How does a small protein grip a surface where greasy side chains lie right beside charges of both signs? It has to cover the hydrocarbon without stranding a charge away from water. That is the problem posed by our target, an archaeal zinc-binding protein, at a site formed largely by a helix and a neighbouring strand.

The target sequence, possibly one domain of the protein: MVRNVNENSQKENEKEILLVSCSGASNTGTLSDCVVRELVNENPKKYKLLCLPALALGRKNAMESLKNASHIIVLDGCAMKCATQILQEKGRSPDVSIELAKDCGIKKNMIPTCEKEDVKKIKELVKRATENW

Our starting binder, a nanobody: QVQLQESGGGLVQAGGSLRLSCVASGRLSSDIVMVWFRQAPGKERKFVAAIDESQTLYAESVKGRFTISRDNAKNTVHLQMNSLKPEDTAVYYCHSYDTPTRASYWGKGTQVTVSS

A model of the two together, with the target as the first chain:
């Protein structure tokens, strides 16, 4: 007896968390990308990555992911909050939003790398926020 | 084992403020994440705010109104709640998570009631 349950479980009890990052050119934009990709790689059944350019263009699969997500977490690198704005233009507000420069006290620069310790700490904060999800 | 005790809840009118405190019986090292959750009657427990050594994270519904802070000398975490709304009515729970050991603990909660 194997597996018809798996086809249906995705609809009824998946607590999918859609992760959205600005993935911009700065260190904090890069950090947003690093954090979300590590979360998805660690637990791909819980965390799903949204393709932000596809959402901005209104592509069908991105819009469906947005519509079907139980929860949405947005990481923006700076006060421009481009990822948040795109999400809101498409009709959804995030459940959690992070402005990395402000909320995590990381000085923005244009070096497109992410520090391992920053990734580790922010990843843990997201995991704690989603513990009950 | 860590014990957590919340305080500072109560009845307040909409627009008002409350300051919650959570005192931990053990040390709040830099590897501990402290979290506030809340649970309204008949609802699931929802994330409110988290703080590690210095970085913070907020639920969108409270961002700009609530401030989480940490006083390691007193093993205490605070939640300053401003511009309270009736939808903030809930039992507020303090939660600690020790990252290296994955040990987690919950307080017993403190009631916050916001009247319109």
């Amino acid at each position: 007896m194997v597996r018809n349950v798996n086809e249906n479980s995705q609809k009824e009890n998946e607590k999918e968390i859609l992760l959205v990052s600005c993935s911009g050119a700065s260190n904090t934009g890069t950090l947003s990308d690093c954090v979300v990709r590590e979360l998805v790689n660690e637990n791909p059944k819980k965390y799903k990555l949204l393709c932000l350019p596809a959402l901005a263009l209104g592509r069908k699969n991105a819009m469906e992911s947005l519509k079907n997500a139980s929860h949405i977490i947005v990481l923006d690198g700076c006060a421009m909050k481009c990822a948040t704005q795109i999400l809101q233009e498409k009709g959804r507000s995030p459940d959690v939003s992070i402005e990395l420069a402000k909320d995590c006290g990381i000085k923005k620069n244009m070096i497109p790398t992410c520090e391992k310790e920053d990734v580790k700490k922010i990843k843990e904060l997201v995991k704690r926020a989603t513990e009950n999800w | 084992q860590v014990q957590l005790q919340e305080s500072g809840g109560g009845l307040v009118q909409a627009g008002g403020s409350l300051r919650l405190s959570c005192v931990a019986s053990g040390r709040l090292s830099s590897d501990i994440v402290m979290v506030w959750f809340r649970q309204a009657p008949g609802k699931e427990r929802k994330f409110v705010a988290a703080i590690d050594e210095s970085q913070t994270l907020y639920a969108e519904s409270v961002k700009g109104r609530f401030t989480i802070s940490r006083d390691n000398a007193k093993n205490t975490v605070h939640l300053q709640m401003n511009s309270l709304k009736p939808e903030d009515t809930a039992v507020y729970y303090c939660h600690s998570y020790d990252t290296p050991t994955r040990a987690s603990y919950w307080g017993k909660g403190t009631q916050v009631t916001v009247s319109s």

All structures and outcomes here come from computation, and none from experiment. Numbering runs sequentially along each chain and follows no antibody scheme. Every mutation is made in the nanobody, on the best design so far, which we call the baseline.

## Round 1: Position 51

We begin in CDR2 with isoleucine 51 to phenylalanine. The isoleucine just grazes target Leu125. This design ranks far worse. The ring finds no lasting contact, and its bulk may disturb the loop.

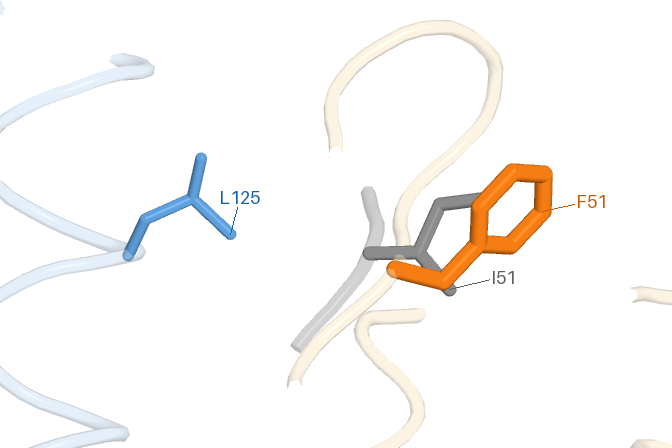
Isoleucine 51 to phenylalanine near target Leu125, with the old side chain gray, the new one orange and target residues blue. Dashes in these pictures mark polar contacts in a single prediction; the discussion ignores those that don't recur across predictions.

## Round 2: Positions 58 and 104

Next come tyrosine 58 to isoleucine in CDR2 and serine 104 to glycine in CDR3. The tyrosine brushes target Val96 and Ser97; the serine has no regular partner. Predicted binding is reduced. Both positions keep their contact pattern, but binder Val35 leaves target Arg128, suggesting an indirect effect.

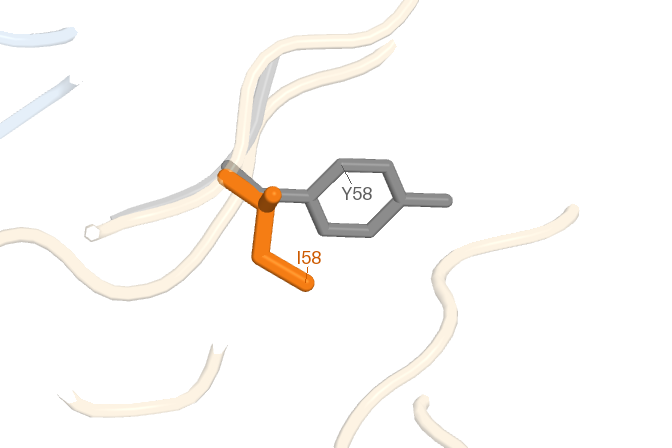
Tyrosine 58 to isoleucine, with no target residue near enough to draw.

## Round 3: Positions 58 and 59

Now take tyrosine 58 to glutamine with alanine 59 to glutamate. Between them, the originals skim target Asp95, Val96 and Ser97. The modelled interface deteriorates. Those light contacts persist, so perhaps an acid beside Asp95 is unwelcome, or the ring is missed.

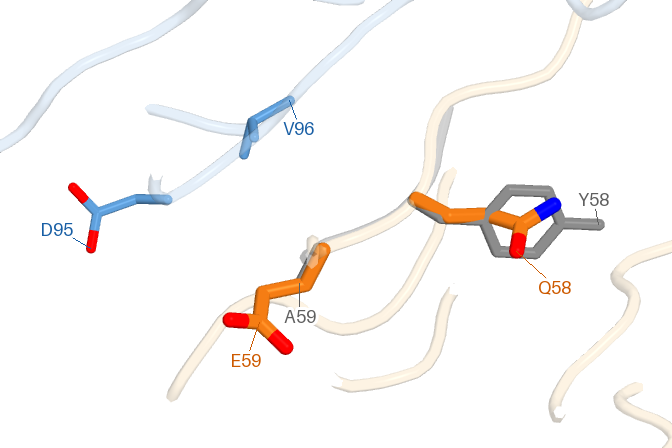
Tyrosine 58 to glutamine and alanine 59 to glutamate, with target Asp95 and Val96.

## Round 4: Positions 51 and 97

Isoleucine 51 to glutamate, near target Leu125, accompanies tyrosine 97 to arginine in CDR3, where the ring rests on target Arg128. The pair is predicted to destabilize the complex greatly. The new arginine forms a salt bridge with target Glu131 but sits close to Arg128. Repulsion could be responsible, as could losing the isoleucine.

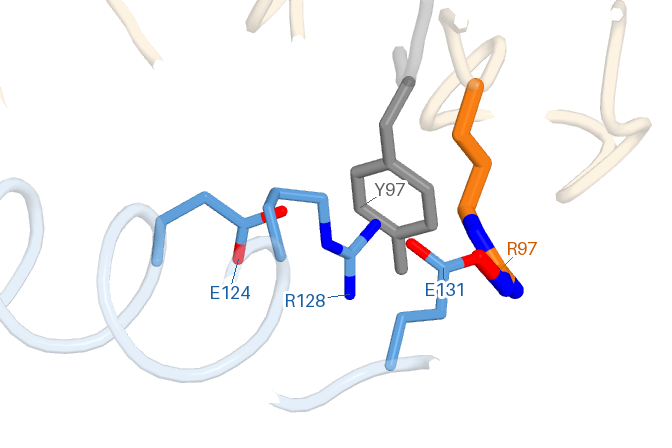
Tyrosine 97 to arginine, with target Glu124, Arg128 and Glu131.

## Round 5: Position 56

What about threonine 56 to methionine, at a CDR2 position that hardly reaches target Asp103? Predicted binding is essentially unchanged. Methionine makes the same glancing contact, so its extra length apparently goes unused.

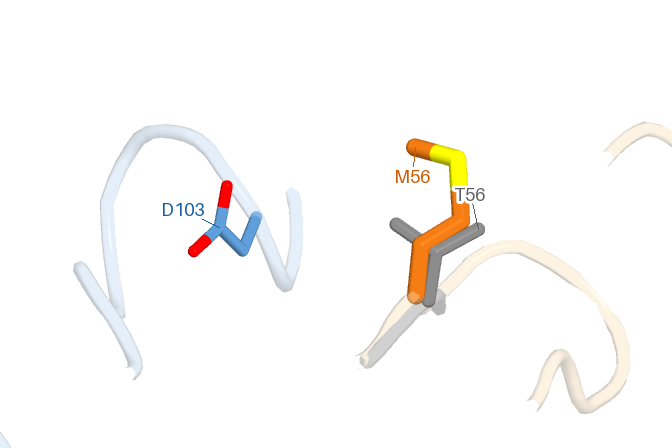
Threonine 56 to methionine, beside target Asp103.

## Round 6: Positions 53 and 58

Here we have glutamate 53 to alanine and tyrosine 58 to phenylalanine, both in CDR2. The glutamate pairs with target Lys121, while the tyrosine grazes target Val96 and Ser97. The combination is predicted to be harmless. The salt bridge disappears and the ring still brushes Val96, which suggests that neither this bridge nor the hydroxyl contributes much.

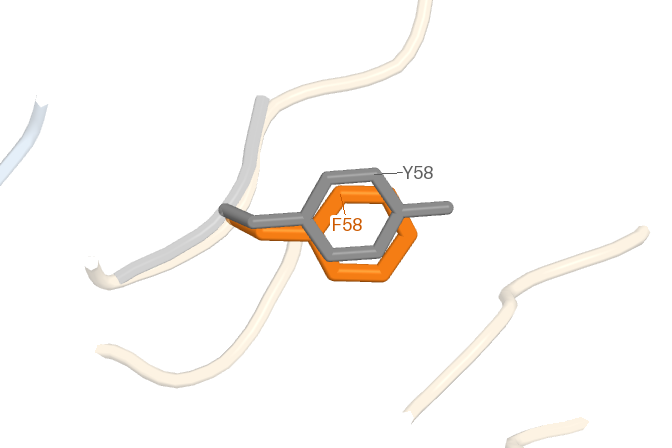
Tyrosine 58 to phenylalanine, with no target residue within drawing range.

## Round 7: Position 52

Aspartate 52 to asparagine neutralizes a CDR2 residue lying loosely against target Lys121 and Leu125. The design ranks better and becomes the baseline. Asparagine now settles onto Leu125, plausibly because an amide is easier than a charge to bury against hydrocarbon.

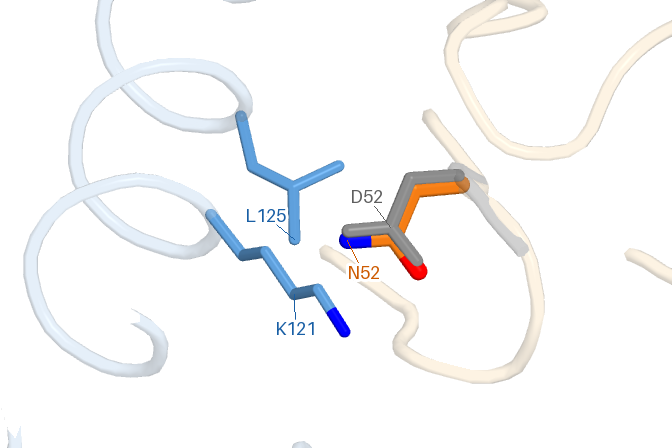
Aspartate 52 to asparagine, with target Lys121 and Leu125.

## Round 8: Positions 51 and 99

Isoleucine 51 to phenylalanine returns, with threonine 99 to lysine in CDR3. The isoleucine skims target Leu125, and the threonine leans on target Glu124. Predicted binding is sharply reduced. Both contacts survive and explain little, but the phenylalanine is suspect after round 1.

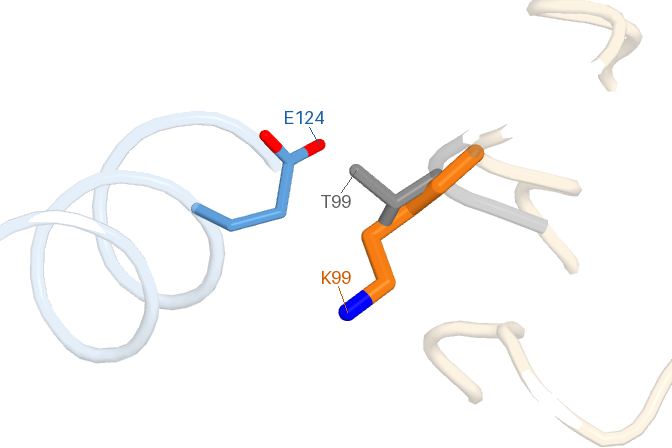
Threonine 99 to lysine, beside target Glu124.

## Round 9: Positions 53 and 55

Consider glutamate 53 to aspartate with glutamine 55 to phenylalanine, in CDR2. In this baseline the glutamate lacks a steady partner, while the glutamine touches target Cys104 and hydrogen-bonds to its backbone. The modelled interface improves, and we carry both mutations forward.

The aspartate forms a salt bridge with target Lys121. The ring lies against target Cys104, Ile106, Asp118, Lys121 and Ile122. Covering so much nonpolar surface probably outweighs one hydrogen bond, although we cannot divide the credit between the mutations.

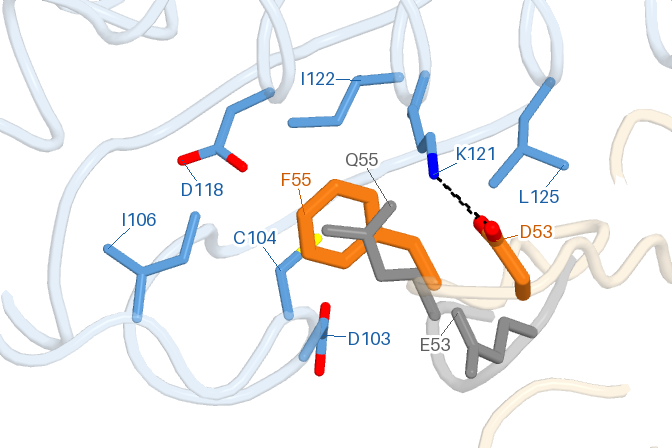
Glutamine 55 to phenylalanine and glutamate 53 to aspartate, with target residues including Cys104, Ile106, Lys121 and Ile122.

## Round 10: Positions 52 and 53

Next are asparagine 52 to proline and aspartate 53 to glutamate. The asparagine contacts target Leu125 and hydrogen-bonds to the backbone of target Lys121, whose charge the aspartate meets. This ranks far worse. No reliable binding pose emerges, so we can only guess that proline distorts the loop or that the hydrogen bond is missed.

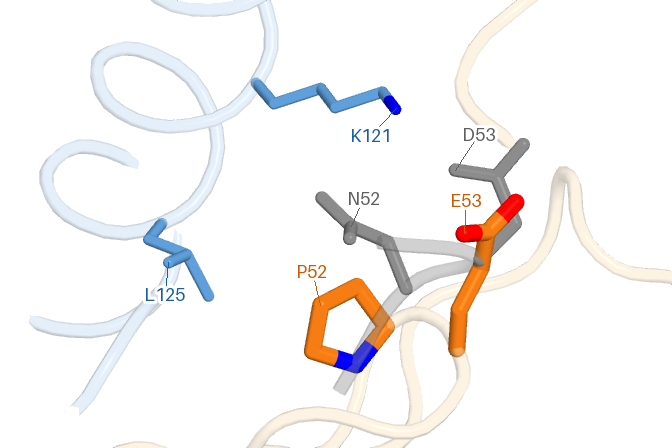
Asparagine 52 to proline and aspartate 53 to glutamate, with target Lys121 and Leu125.

## Round 11: Positions 59 and 97

Alanine 59 to glutamate, at the fringe of target Asp95 and Val96, joins tyrosine 97 to serine, which removes the ring from target Arg128. Together they are predicted to be harmful. Serine hydrogen-bonds to Arg128, but binder Val35 loses its contact there. One polar bond may be a poor exchange for packing, though the glutamate could also contribute.

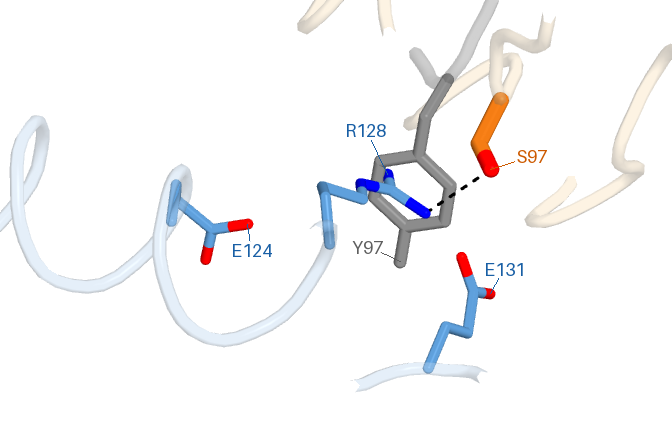
Tyrosine 97 to serine, with target Glu124, Arg128 and Glu131.

## Round 12: Position 58

Tyrosine 58 to tryptophan enlarges the ring that brushes target Val96 and Ser97. The design ranks worse. Tryptophan does gain contact with target Asp103, so contacts alone don't explain this; the position may prefer a smaller ring.

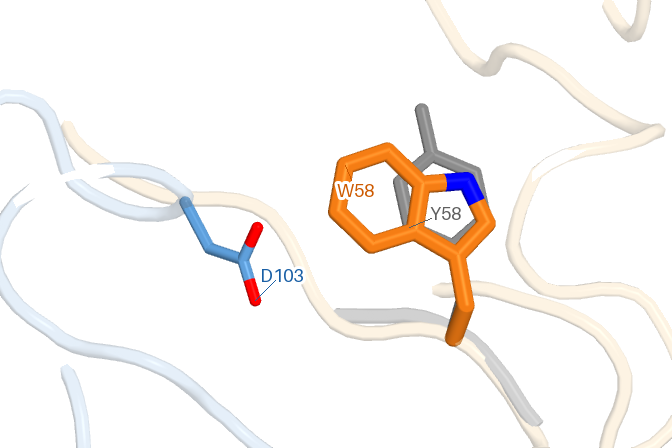
Tyrosine 58 to tryptophan, beside target Asp103.

## Round 13: Positions 54 and 99

Now we have serine 54 to aspartate in CDR2, and threonine 99 to phenylalanine. The serine hydrogen-bonds to target Lys121; the threonine meets target Glu124. The modelled interface deteriorates badly. Yet the aspartate makes a salt bridge with Lys121, and the ring reaches target Lys120 and Glu124. These contacts offer no clear cause, though adjacent acids at binder positions 53 and 54 may repel.

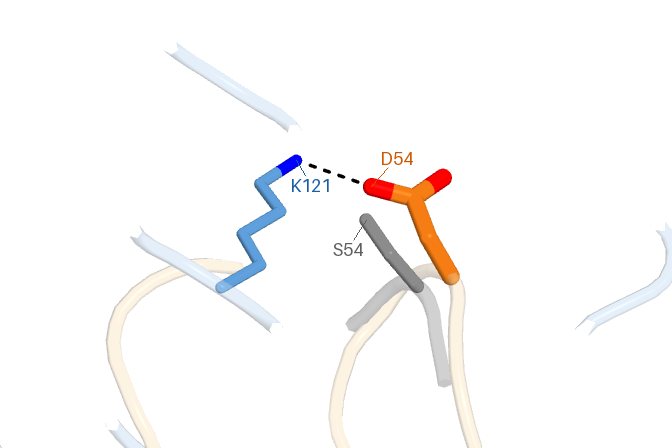
Serine 54 to aspartate, beside target Lys121.

## Round 14: Positions 55 and 97

Phenylalanine 55 to methionine comes with tyrosine 97 to tryptophan. The first ring covers the patch around target Ile106 and Ile122, the second target Arg128. The result ranks about the same. Methionine trades Ile106 for target Leu125, while tryptophan keeps Arg128 and hydrogen-bonds to target Glu124. Each seems to preserve the essential chemistry, though opposing effects could cancel.

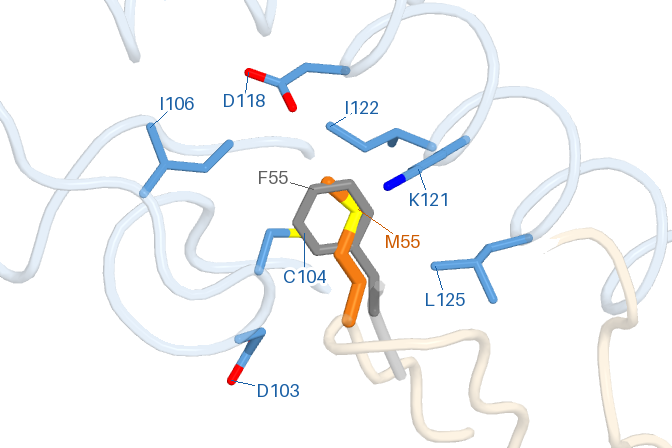
Phenylalanine 55 to methionine, with target residues including Cys104, Ile106, Ile122 and Leu125.

## Round 15: Positions 55 and 99

Take phenylalanine 55 to lysine on that same patch, and threonine 99 to histidine against target Glu124. Predicted binding is reduced. Lysine pairs with target Asp118 but loses target Ile106, and histidine hydrogen-bonds to Glu124. Placing a charge on a largely greasy patch may cost more than these bonds repay.

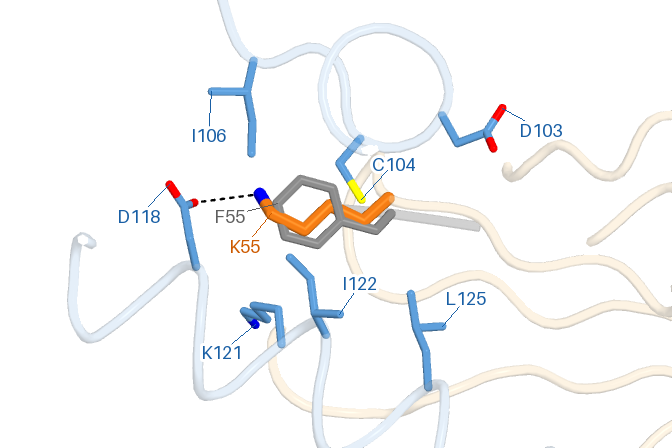
Phenylalanine 55 to lysine, with target residues including Ile106, Asp118 and Ile122.

## Round 16: Position 57

Leucine 57 to proline changes a CDR2 residue lying against target Val96, Ile98, Leu125 and Val126. It is predicted to destabilize the complex severely. Proline retains only Leu125, so it probably leaves a hydrophobic gap, and may strain the backbone too.

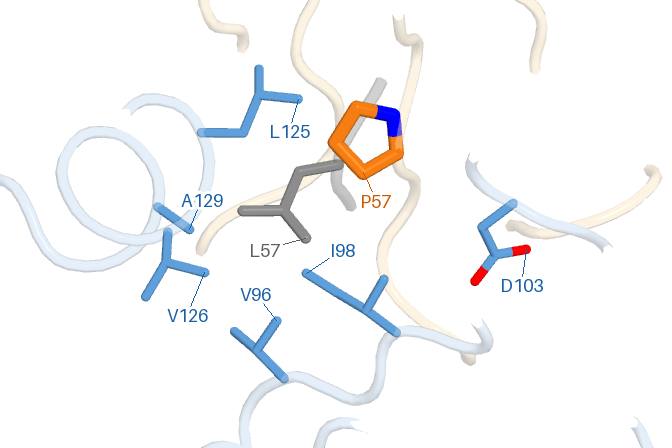
Leucine 57 to proline, with target residues including Val96, Ile98, Leu125 and Val126.

## Round 17: Positions 55 and 97

Phenylalanine 55 to tyrosine adds a hydroxyl at the patch around target Ile106, and tyrosine 97 to aspartate replaces the ring on target Arg128. This design ranks far worse. The new tyrosine hydrogen-bonds to target Asp118 but loses Ile106. The aspartate pairs with Arg128 but also approaches target Glu131. Lost packing and repulsion are both plausible causes.

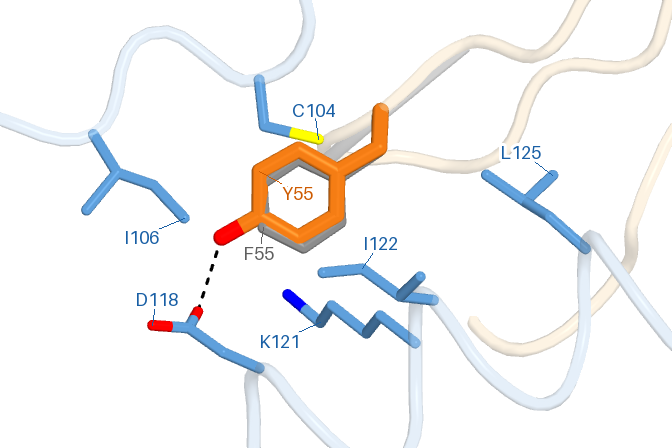
Phenylalanine 55 to tyrosine, with target residues including Ile106, Asp118 and Ile122.

## Round 18: Positions 54 and 98

Serine 54 to arginine accompanies aspartate 98 to histidine in CDR3. The serine hydrogen-bonds to target Lys121, and the aspartate has no consistent target contact. The pair is predicted to be helpful and enters the baseline. Arginine lies along Lys121 and forms a salt bridge with target Asp118, while histidine gains no partner. Arginine is the likelier contributor, but neither is tested alone.

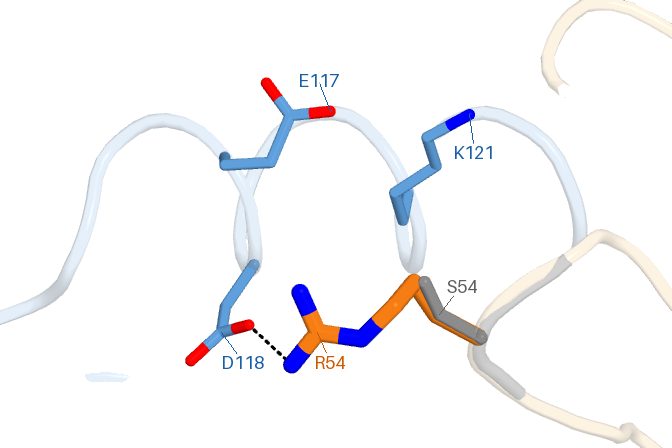
Serine 54 to arginine, with target Glu117, Asp118 and Lys121.

## What this target wants

The best design comes from round 18 and ranks far better than the start. It carries Asn52, Asp53, Arg54, Phe55 and His98.

Its sequence: QVQLQESGGGLVQAGGSLRLSCVASGRLSSDIVMVWFRQAPGKERKFVAAINDRFTLYAESVKGRFTISRDNAKNTVHLQMNSLKPEDTAVYYCHSYHTPTRASYWGKGTQVTVSS

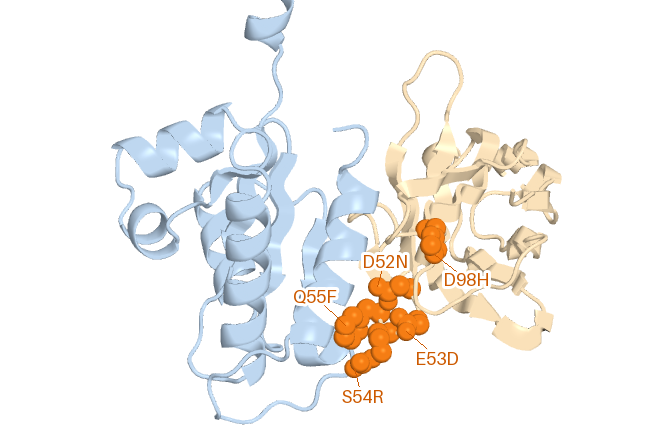
The final complex, with the target pale blue, the binder pale orange and side chains that differ from the start as orange spheres.

The predictions favor a hydrophobic centre supplied by CDR2. Binder Leu57 spans target Val96, Ile98, Leu125 and Val126, while phenylalanine at 55, or perhaps methionine, covers the patch around target Cys104 and Ile122.

Around that centre, they favor a neutral amide at binder position 52, a short acid at 53 facing target Lys121, and arginine at 54 reaching target Asp118, although the last two arrive with companion mutations. In CDR3, they favor an aromatic residue at 97 against target Arg128. The binder's framework also holds the strand region through Phe47, Glu60 and Lys63, which go untested.

The predictions argue for keeping binder Ile51 and a single aromatic ring at 58. They disfavor proline at 57, along with the combinations that put proline at 52, glutamate at 59, or a charge at 55 or 97. Above all, on this surface they do not reward giving up a well-packed ring for a new salt bridge.